# Fitting a nanobody to a Pleomorphomonadaceae cytoplasmic protein

The target is a cytoplasmic protein from Pleomorphomonadaceae: MRLAFALLALSCSTVMAAAGEIPACDDASVLSTLSSRQAWAEAHTWKDGVTIAALDRVGERRLVTEGFSSIDRRYCAARAELTASRPTALYYVVSANEGFAGYGWNVEFCLSGHDPYYVYGNDCQVLK

The starting nanobody, numbered sequentially rather than by an antibody scheme, is: QLQLVESGGGLVQAGGSLRLSCTASGRANNMGWFRQGPGKEREFVALIDLKGSVLYYADSVKGRFTISRDNAKNTLYLQMNSLKSEDTAVYYCAAQSVNSRSGSLYDYWGKGTRVTVSS

In silico complex, binder last:
């Protein structure tokens, strides 16, 4: 009999179980979405040949909670290997889908050095 | 579809002040101001995030221009003080949709409002 009850006790010992609807920074669907959206933006807007070839060193930087300890936003960073440029930092924020809590999530992202219109401020500042 | 309508442009003397407004037809995420002077490319002026906690300015306007927003009215402002002839341009409002899929893009642009600074 494994002592996995300690892990269960840890999950049960939280005063309130989070809804768990916001994916972790390394969630496969989140990472796939980042790559797909950069590829879409490249094909339809940038046309500079810059796509995400690989992501590693994925980590959570901070959490933002709203109301009753619900996770509202998860601030993430990764190292992005790019197809036509040197590797750079990728900053992204996973958030609960606005208006439909529990139905999904959204992600905003910024590749350091690749935000020429300052959509995310100075060097992705809004997403740090 | 988000529509952006700028207003407040006009003729002003150098050293004067002018306040631009941009009314959005709905809620926007990050918003910014751009301008295009005669014979020049469109250039960045200022950015404000949704919460108004991150403000970023081009060096050429820093200390003279102030960006702000009123989310209850879906309105973006640009207060322009100590105006110079070099500030003569068409000023454009830009907005990112709340669920933008393209990352570092402003999804919507206004048609612009003209500012002329006379000496």

Every verdict on binding here comes from a prediction, with structures and outcomes alike computed rather than measured.

## Along the target loop from Asp115 to Val126

What does Tyr56Trp do, given that the binder's Tyr56 lies against target Tyr118, Gly121 and Asn122? The modelled interface holds about level, and the starting design remains the baseline, the best design so far and the parent of the next variant. Tryptophan keeps the contacts with Gly121 and Asn122 but gives up Tyr118. A larger aromatic ring seems to be tolerated here without adding anything.

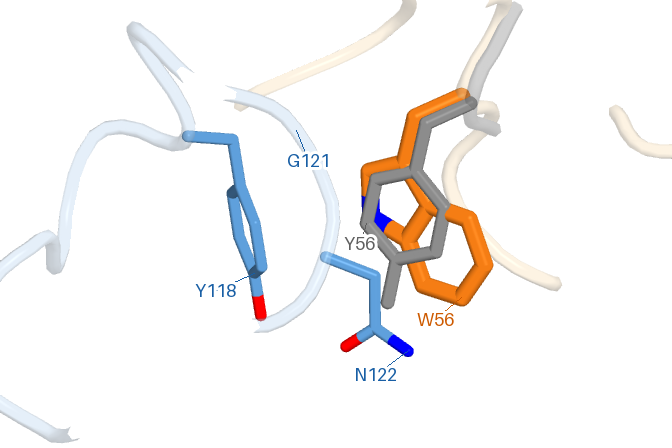
Tyr56Trp beside target Tyr118, Gly121 and Asn122, with the old side chain in gray, the new one in orange and target residues in blue. Dashes in these pictures mark polar contacts in a single prediction; the discussion ignores those that don't recur across predictions.

The binder's Val54 rests on target Gln125 and Val126, while its Ser100 only grazes target Arg37. How does Val54Ile/Ser100Gly fare? It is less likely to bind, by the model, and is set aside. Ile54 retains only Val126, Gly100 makes no lasting contact, and binder Tyr106 loses its hydrogen bond to the backbone of target Tyr118. Either extra bulk at 54 or a looser loop at 100 could be responsible.

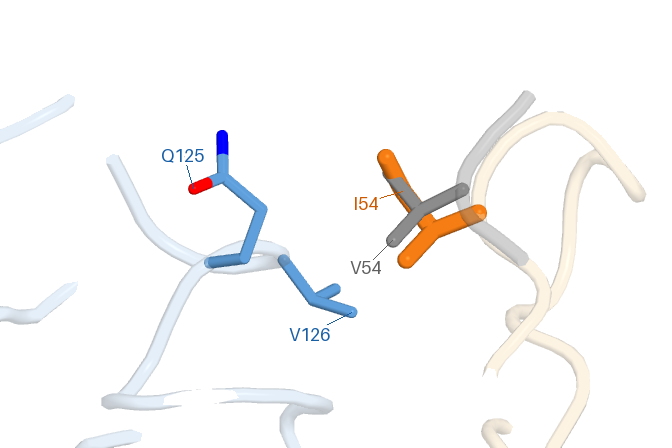
Val54Ile with target Gln125 and Val126.

Can a tyrosine move two places along CDR3, the nanobody's third binding loop, as in Ser104Tyr/Tyr106Gly? Binder Ser104 sits against target Asp115, and Tyr106 touches target Tyr117 and Val119 while hydrogen bonding to the Tyr118 backbone. The modelled interface deteriorates sharply, so the baseline stands. The nanobody can no longer be placed reliably, which leaves no new contacts to interpret. Removing the well-connected ring at 106 is a plausible cause, though crowding at 104 may contribute.

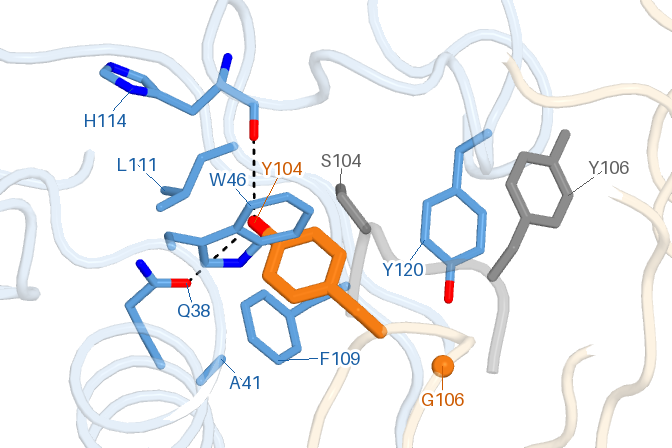
Ser104Tyr/Tyr106Gly, shown with target residues including Trp46, Phe109, His114 and Tyr120.

What about Asn99Gly/Tyr106Leu, which replaces a binder asparagine that brushes target Asn97 and offers leucine for the ring lying on target Tyr117 and Val119? By the model, this variant is far less likely to bind, and neither change is kept. Its position on the target is uncertain. Leucine is hydrophobic but lacks tyrosine's flat face and hydroxyl, so greasiness alone may not suffice at 106, although the effect of Gly99 cannot be separated out.

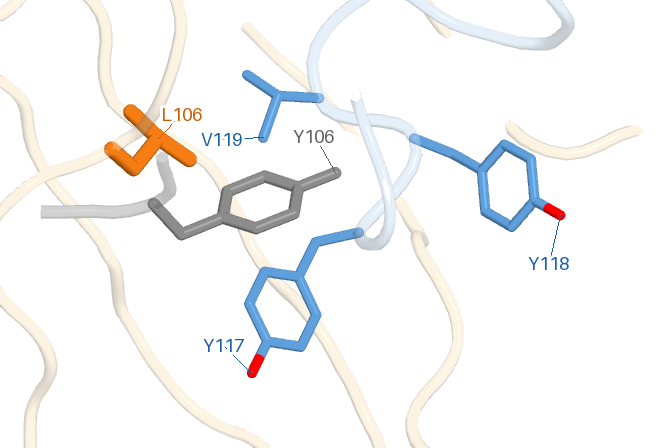
Tyr106Leu next to target Tyr117, Tyr118 and Val119.

Does it matter if binder Asp49, which lies against target Val126, loses its charge through Asp49Asn? It matters greatly: the modelled interface deteriorates so far that no dependable arrangement emerges, and aspartate stays. The contact with valine does not explain this, since the two side chains are almost the same size. Perhaps the carboxylate helps hold the binder's own loop in shape.

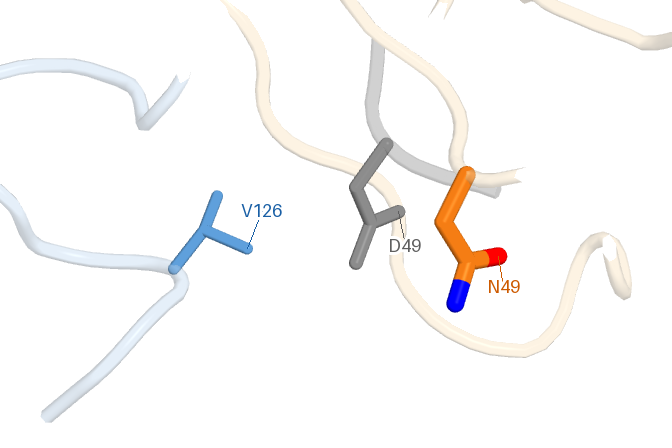
Asp49Asn with target Val126.

## Binder position 55 and the CDR3 loop

The binder's Leu55 has no consistent contact with the target, so what follows from Leu55Thr? The variant is far more likely to bind, by the model, and becomes the baseline. Thr55 merely skims target Gln125, too little to account for the gain. Threonine is smaller, more polar and well suited to β-strands, so it may help position its neighbors Val54 and Tyr56, which do press on the target.

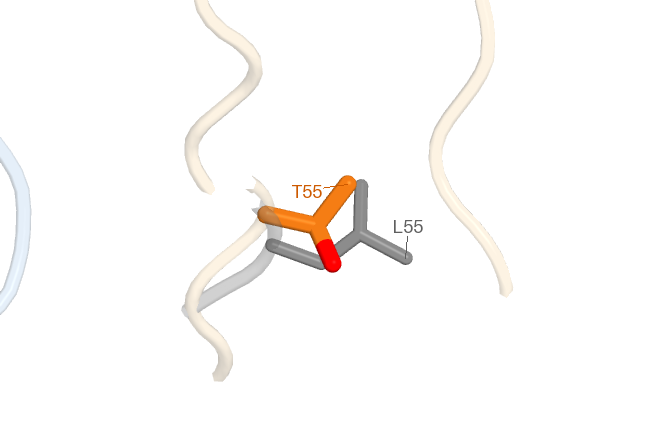
Leu55Thr on the binder, with no target residue near enough to be drawn.

With Thr55 in place, what comes of Leu105Phe/Tyr106Pro? Binder Leu105 nestles against Thr45 and Trp46 in a target helix, and Tyr106 engages target residues 117 to 119. Binding becomes much less likely, by the model, and the pair is dropped. The prediction yields no trustworthy complex. Proline removes the aromatic ring and restricts the backbone, making it a natural suspect, but this variant cannot apportion blame between the two changes.

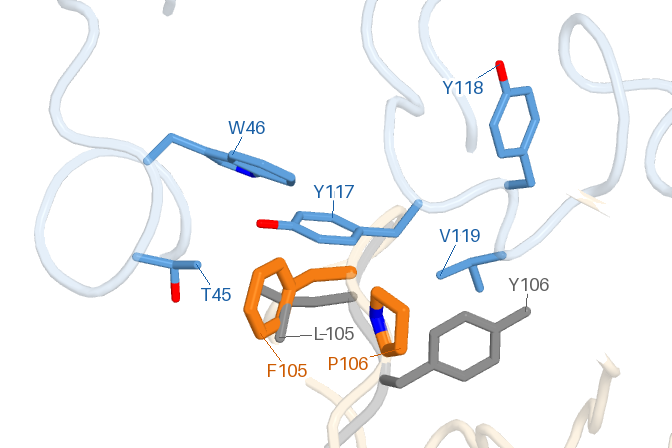
Leu105Phe/Tyr106Pro with target Thr45, Trp46 and Tyr117 through Val119.

## Around target Val119, Gln125 and Val126

Binder Asn30 hydrogen bonds to the backbone of target Val119, and Val54 covers target Gln125 and Val126. What is the effect of Asn30Arg/Val54Thr? The modelled interface deteriorates, leaving the baseline unchanged. Arg30 keeps the hydrogen bond, adds a salt bridge to target Glu108 and leans on Val119 and Tyr120, while Thr54 touches only Val126. Elsewhere, binder Leu47 loses target Val119, binder Asp49 loses Val126, and binder Tyr56 trades Tyr118 for Gln125. The new salt bridge apparently fails to repay the disturbed packing.

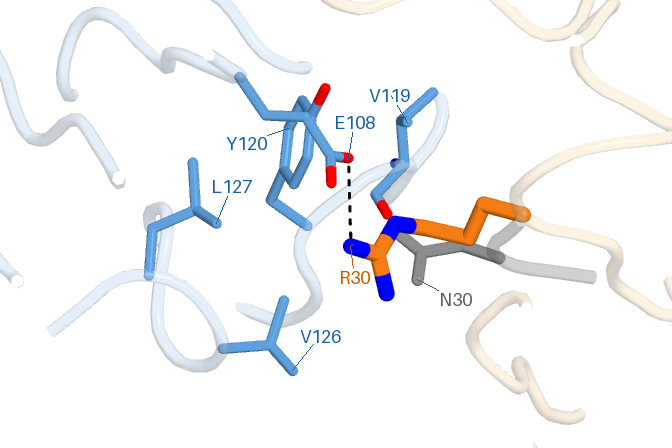
Asn30Arg among target Glu108, Val119, Tyr120, Val126 and Leu127.

Is the answer different for Asn30Ile/Val54Thr, where a hydrophobic residue replaces the asparagine bonded to target Val119 and threonine again replaces the valine on Gln125 and Val126? This time the deterioration in the modelled interface is large, and the variant is discarded with no clear placement on the target. Because both variants carry Thr54, isoleucine seems to suit position 30 less well than arginine, possibly because its side chain cannot form hydrogen bonds.

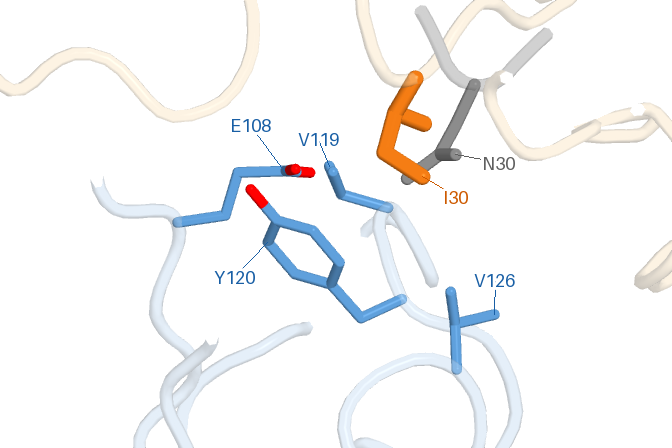
Asn30Ile with target Glu108, Val119, Tyr120 and Val126.

What happens with Val54Ile/Thr55Leu, which enlarges the binder residue on target Gln125 and Val126 and restores leucine where threonine skims Gln125? The design is far less likely to bind than the baseline, by the model, so Val54 and Thr55 remain. Ile54 reaches both target residues, and Leu55 again has no steady partner. Undoing the earlier gain at 55 could account for the drop, so isoleucine's own effect is unclear.

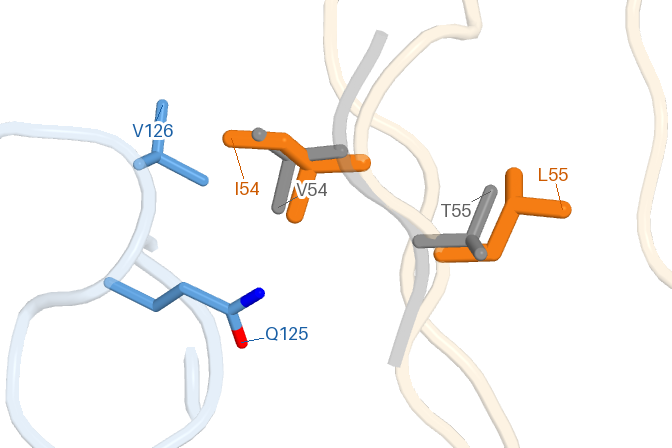
Val54Ile/Thr55Leu alongside target Gln125 and Val126.

## Target Arg73, Trp46 and the central loop

The binder's Lys51 sits near target Arg73, another positive charge, and its Leu105 meets target Thr45 and Trp46. How does the interface respond to Lys51Trp/Leu105Phe? The modelled interface improves, and both changes join Thr55 in the baseline. Trp51 lies against Arg73, and Phe105 adds target Tyr117 to the two helix contacts, though binder Ser104 loses a hydrogen bond to target Asp115. Trading charge repulsion for a ring that suits arginine may help, as may fuller aromatic packing at 105, but neither is tested alone. The result also points toward proline as the problem in Leu105Phe/Tyr106Pro.

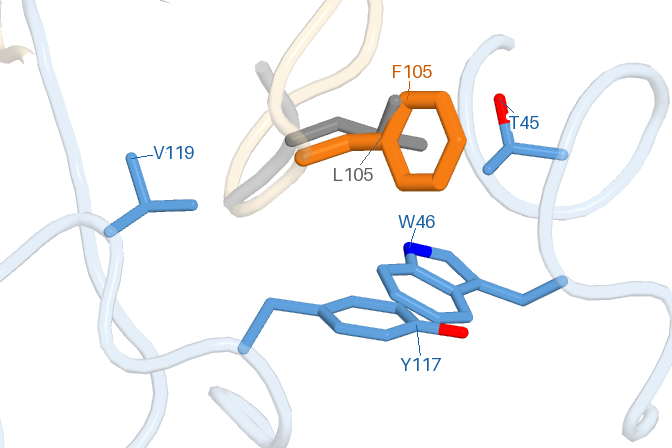
Leu105Phe with target Thr45, Trp46, Tyr117 and Val119.

Can a flexible polar side chain replace the binder ring on target Tyr118, Gly121 and Asn122, as in Tyr56Gln? By the model, binding becomes far less likely, and tyrosine is retained. Gln56 still touches Gly121 and Asn122, and even hydrogen bonds to both the side chain and backbone of Asn122. However, the Tyr118 contact disappears, and binder Leu47 parts from target Val119. Since tryptophan also loses Tyr118 at no evident cost, a broad aromatic surface seems more important than that particular contact.

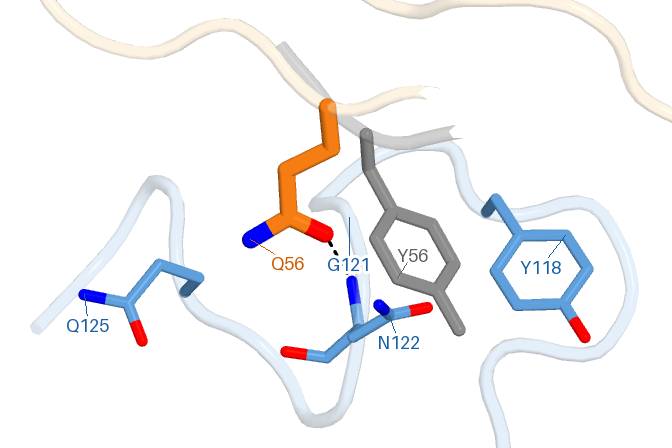
Tyr56Gln beside target Tyr118, Gly121, Asn122 and Gln125.

Binder Asp49 and Val54 both touch target Val126, with Val54 also reaching Gln125. What if one shrinks and the other grows, in Asp49Gly/Val54Tyr? The modelled interface deteriorates severely, and the baseline is kept. Gly49 has no stable contact, while Tyr54 hydrogen bonds to target Glu108 and rests on Val126 and Leu127. Binder Tyr56 shifts from target Tyr118 to Gln125 and Val126, and target Val119 gains packing from binder Asn30 but loses it from Leu47 and Gln96. This rearrangement, the missing aspartate or both may be to blame.

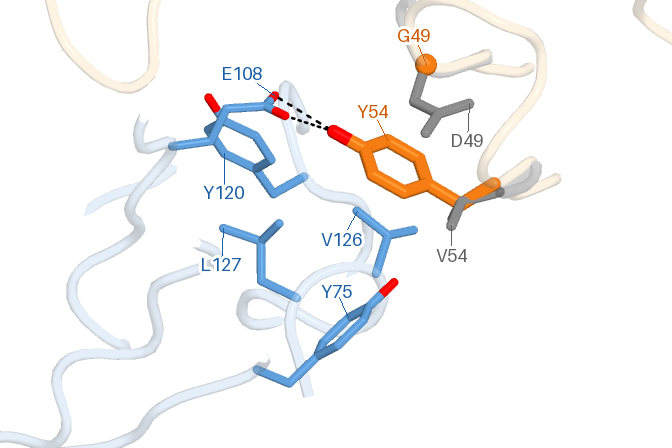
Asp49Gly/Val54Tyr, with the old binder overlaid on the new pose, near target Tyr75, Glu108, Tyr120, Val126 and Leu127.

Where does Asn30Met/Trp51Arg lead, replacing the binder's hydrogen bond partner for target Val119 and its ring against target Arg73? It gives a design much less likely to bind, by the model, and goes no further. Met30 contacts target Val119, Tyr120 and Val126 without the hydrogen bond. Arg51 forms salt bridges with target Glu66, Asp72 and Glu98, but presses a positive charge against Arg73. Binder Phe34, Leu47 and Asp49 lose target Tyr117, Val119 and Val126, respectively, suggesting that the new interactions come at the expense of the fit on the central loop.

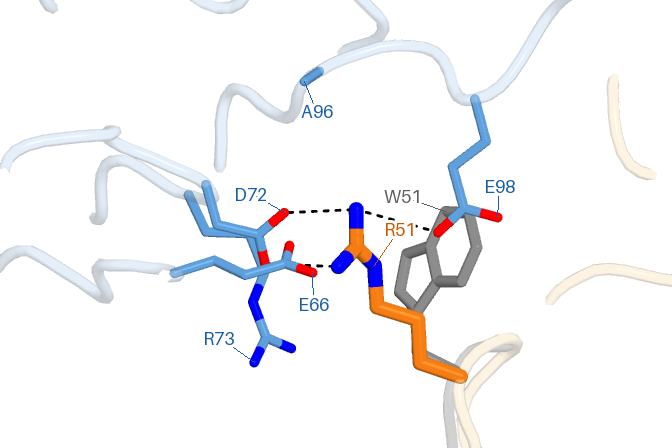
Trp51Arg, with the old binder overlaid on the new pose, among target Glu66, Asp72, Arg73, Ala96 and Glu98.

Binder Asn29 hydrogen bonds to target Glu108, and Leu47 fits against target Val119 and Gly121. What does Asn29Pro/Leu47Val bring? It brings a steep deterioration in the modelled interface, and neither change is adopted. Pro29 only brushes target Phe100 and Glu108, and Val47 scarcely reaches Tyr118, Val119 and Gly121. Binder Arg27 and Leu50 pick up target Phe100, and binder Asn30 picks up Tyr120, but Tyr106 loses its bond to the target's Tyr118 backbone. Valine is probably too short and proline cannot replace the amide's hydrogen bond, though their separate costs are unknown.

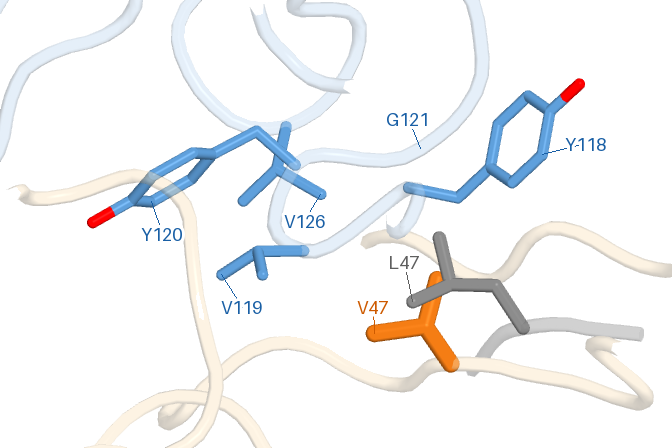
Leu47Val with target Tyr118 through Gly121, and Val126.

## The whole interface

The best design carries Lys51Trp/Leu55Thr/Leu105Phe and is far more likely to bind than the starting nanobody, by the model, with a confidently predicted interface.

Its sequence is: QLQLVESGGGLVQAGGSLRLSCTASGRANNMGWFRQGPGKEREFVALIDLWGSVTYYADSVKGRFTISRDNAKNTLYLQMNSLKSEDTAVYYCAAQSVNSRSGSFYDYWGKGTRVTVSS

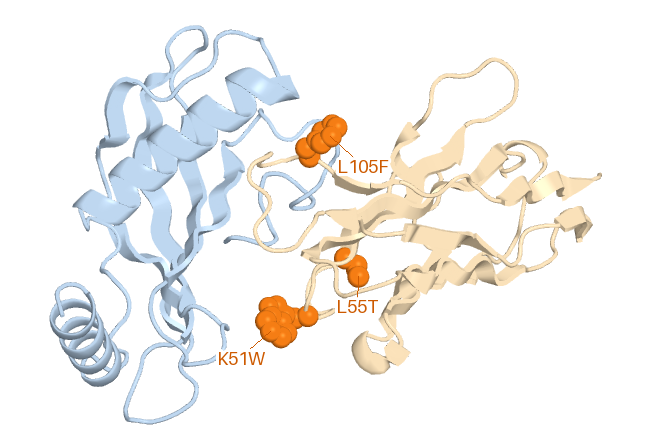
The final complex, with the target in pale blue, the binder in pale orange and the side chains that differ from the start as orange spheres.

The predictions favor a binder that wraps the target loop from Tyr117 to Val126 in aromatic and hydrophobic side chains. Binder Phe34, Phe44, Leu47, Val54, Tyr56 and Tyr106 supply that packing, while Asn30, Gln96 and Tyr106 hydrogen bond to the loop and Asn29 to target Glu108.

Single changes give the clearest preferences: aspartate over asparagine at binder position 49, threonine over leucine at 55, and an aromatic ring over glutamine at 56. Tryptophan at 51, against target Arg73, and phenylalanine at 105, against target Thr45, Trp46 and Tyr117, are favored as a pair.

The predictions discourage replacing binder Tyr106, Val54, Asn30, Asn29 or Leu47, although each is altered only alongside another change. They also discourage gaining salt bridges or hydrogen bonds at the price of packing on the central loop: every variant in which binder Leu47 is seen to lose its hold on target Val119 is predicted to be less likely to bind.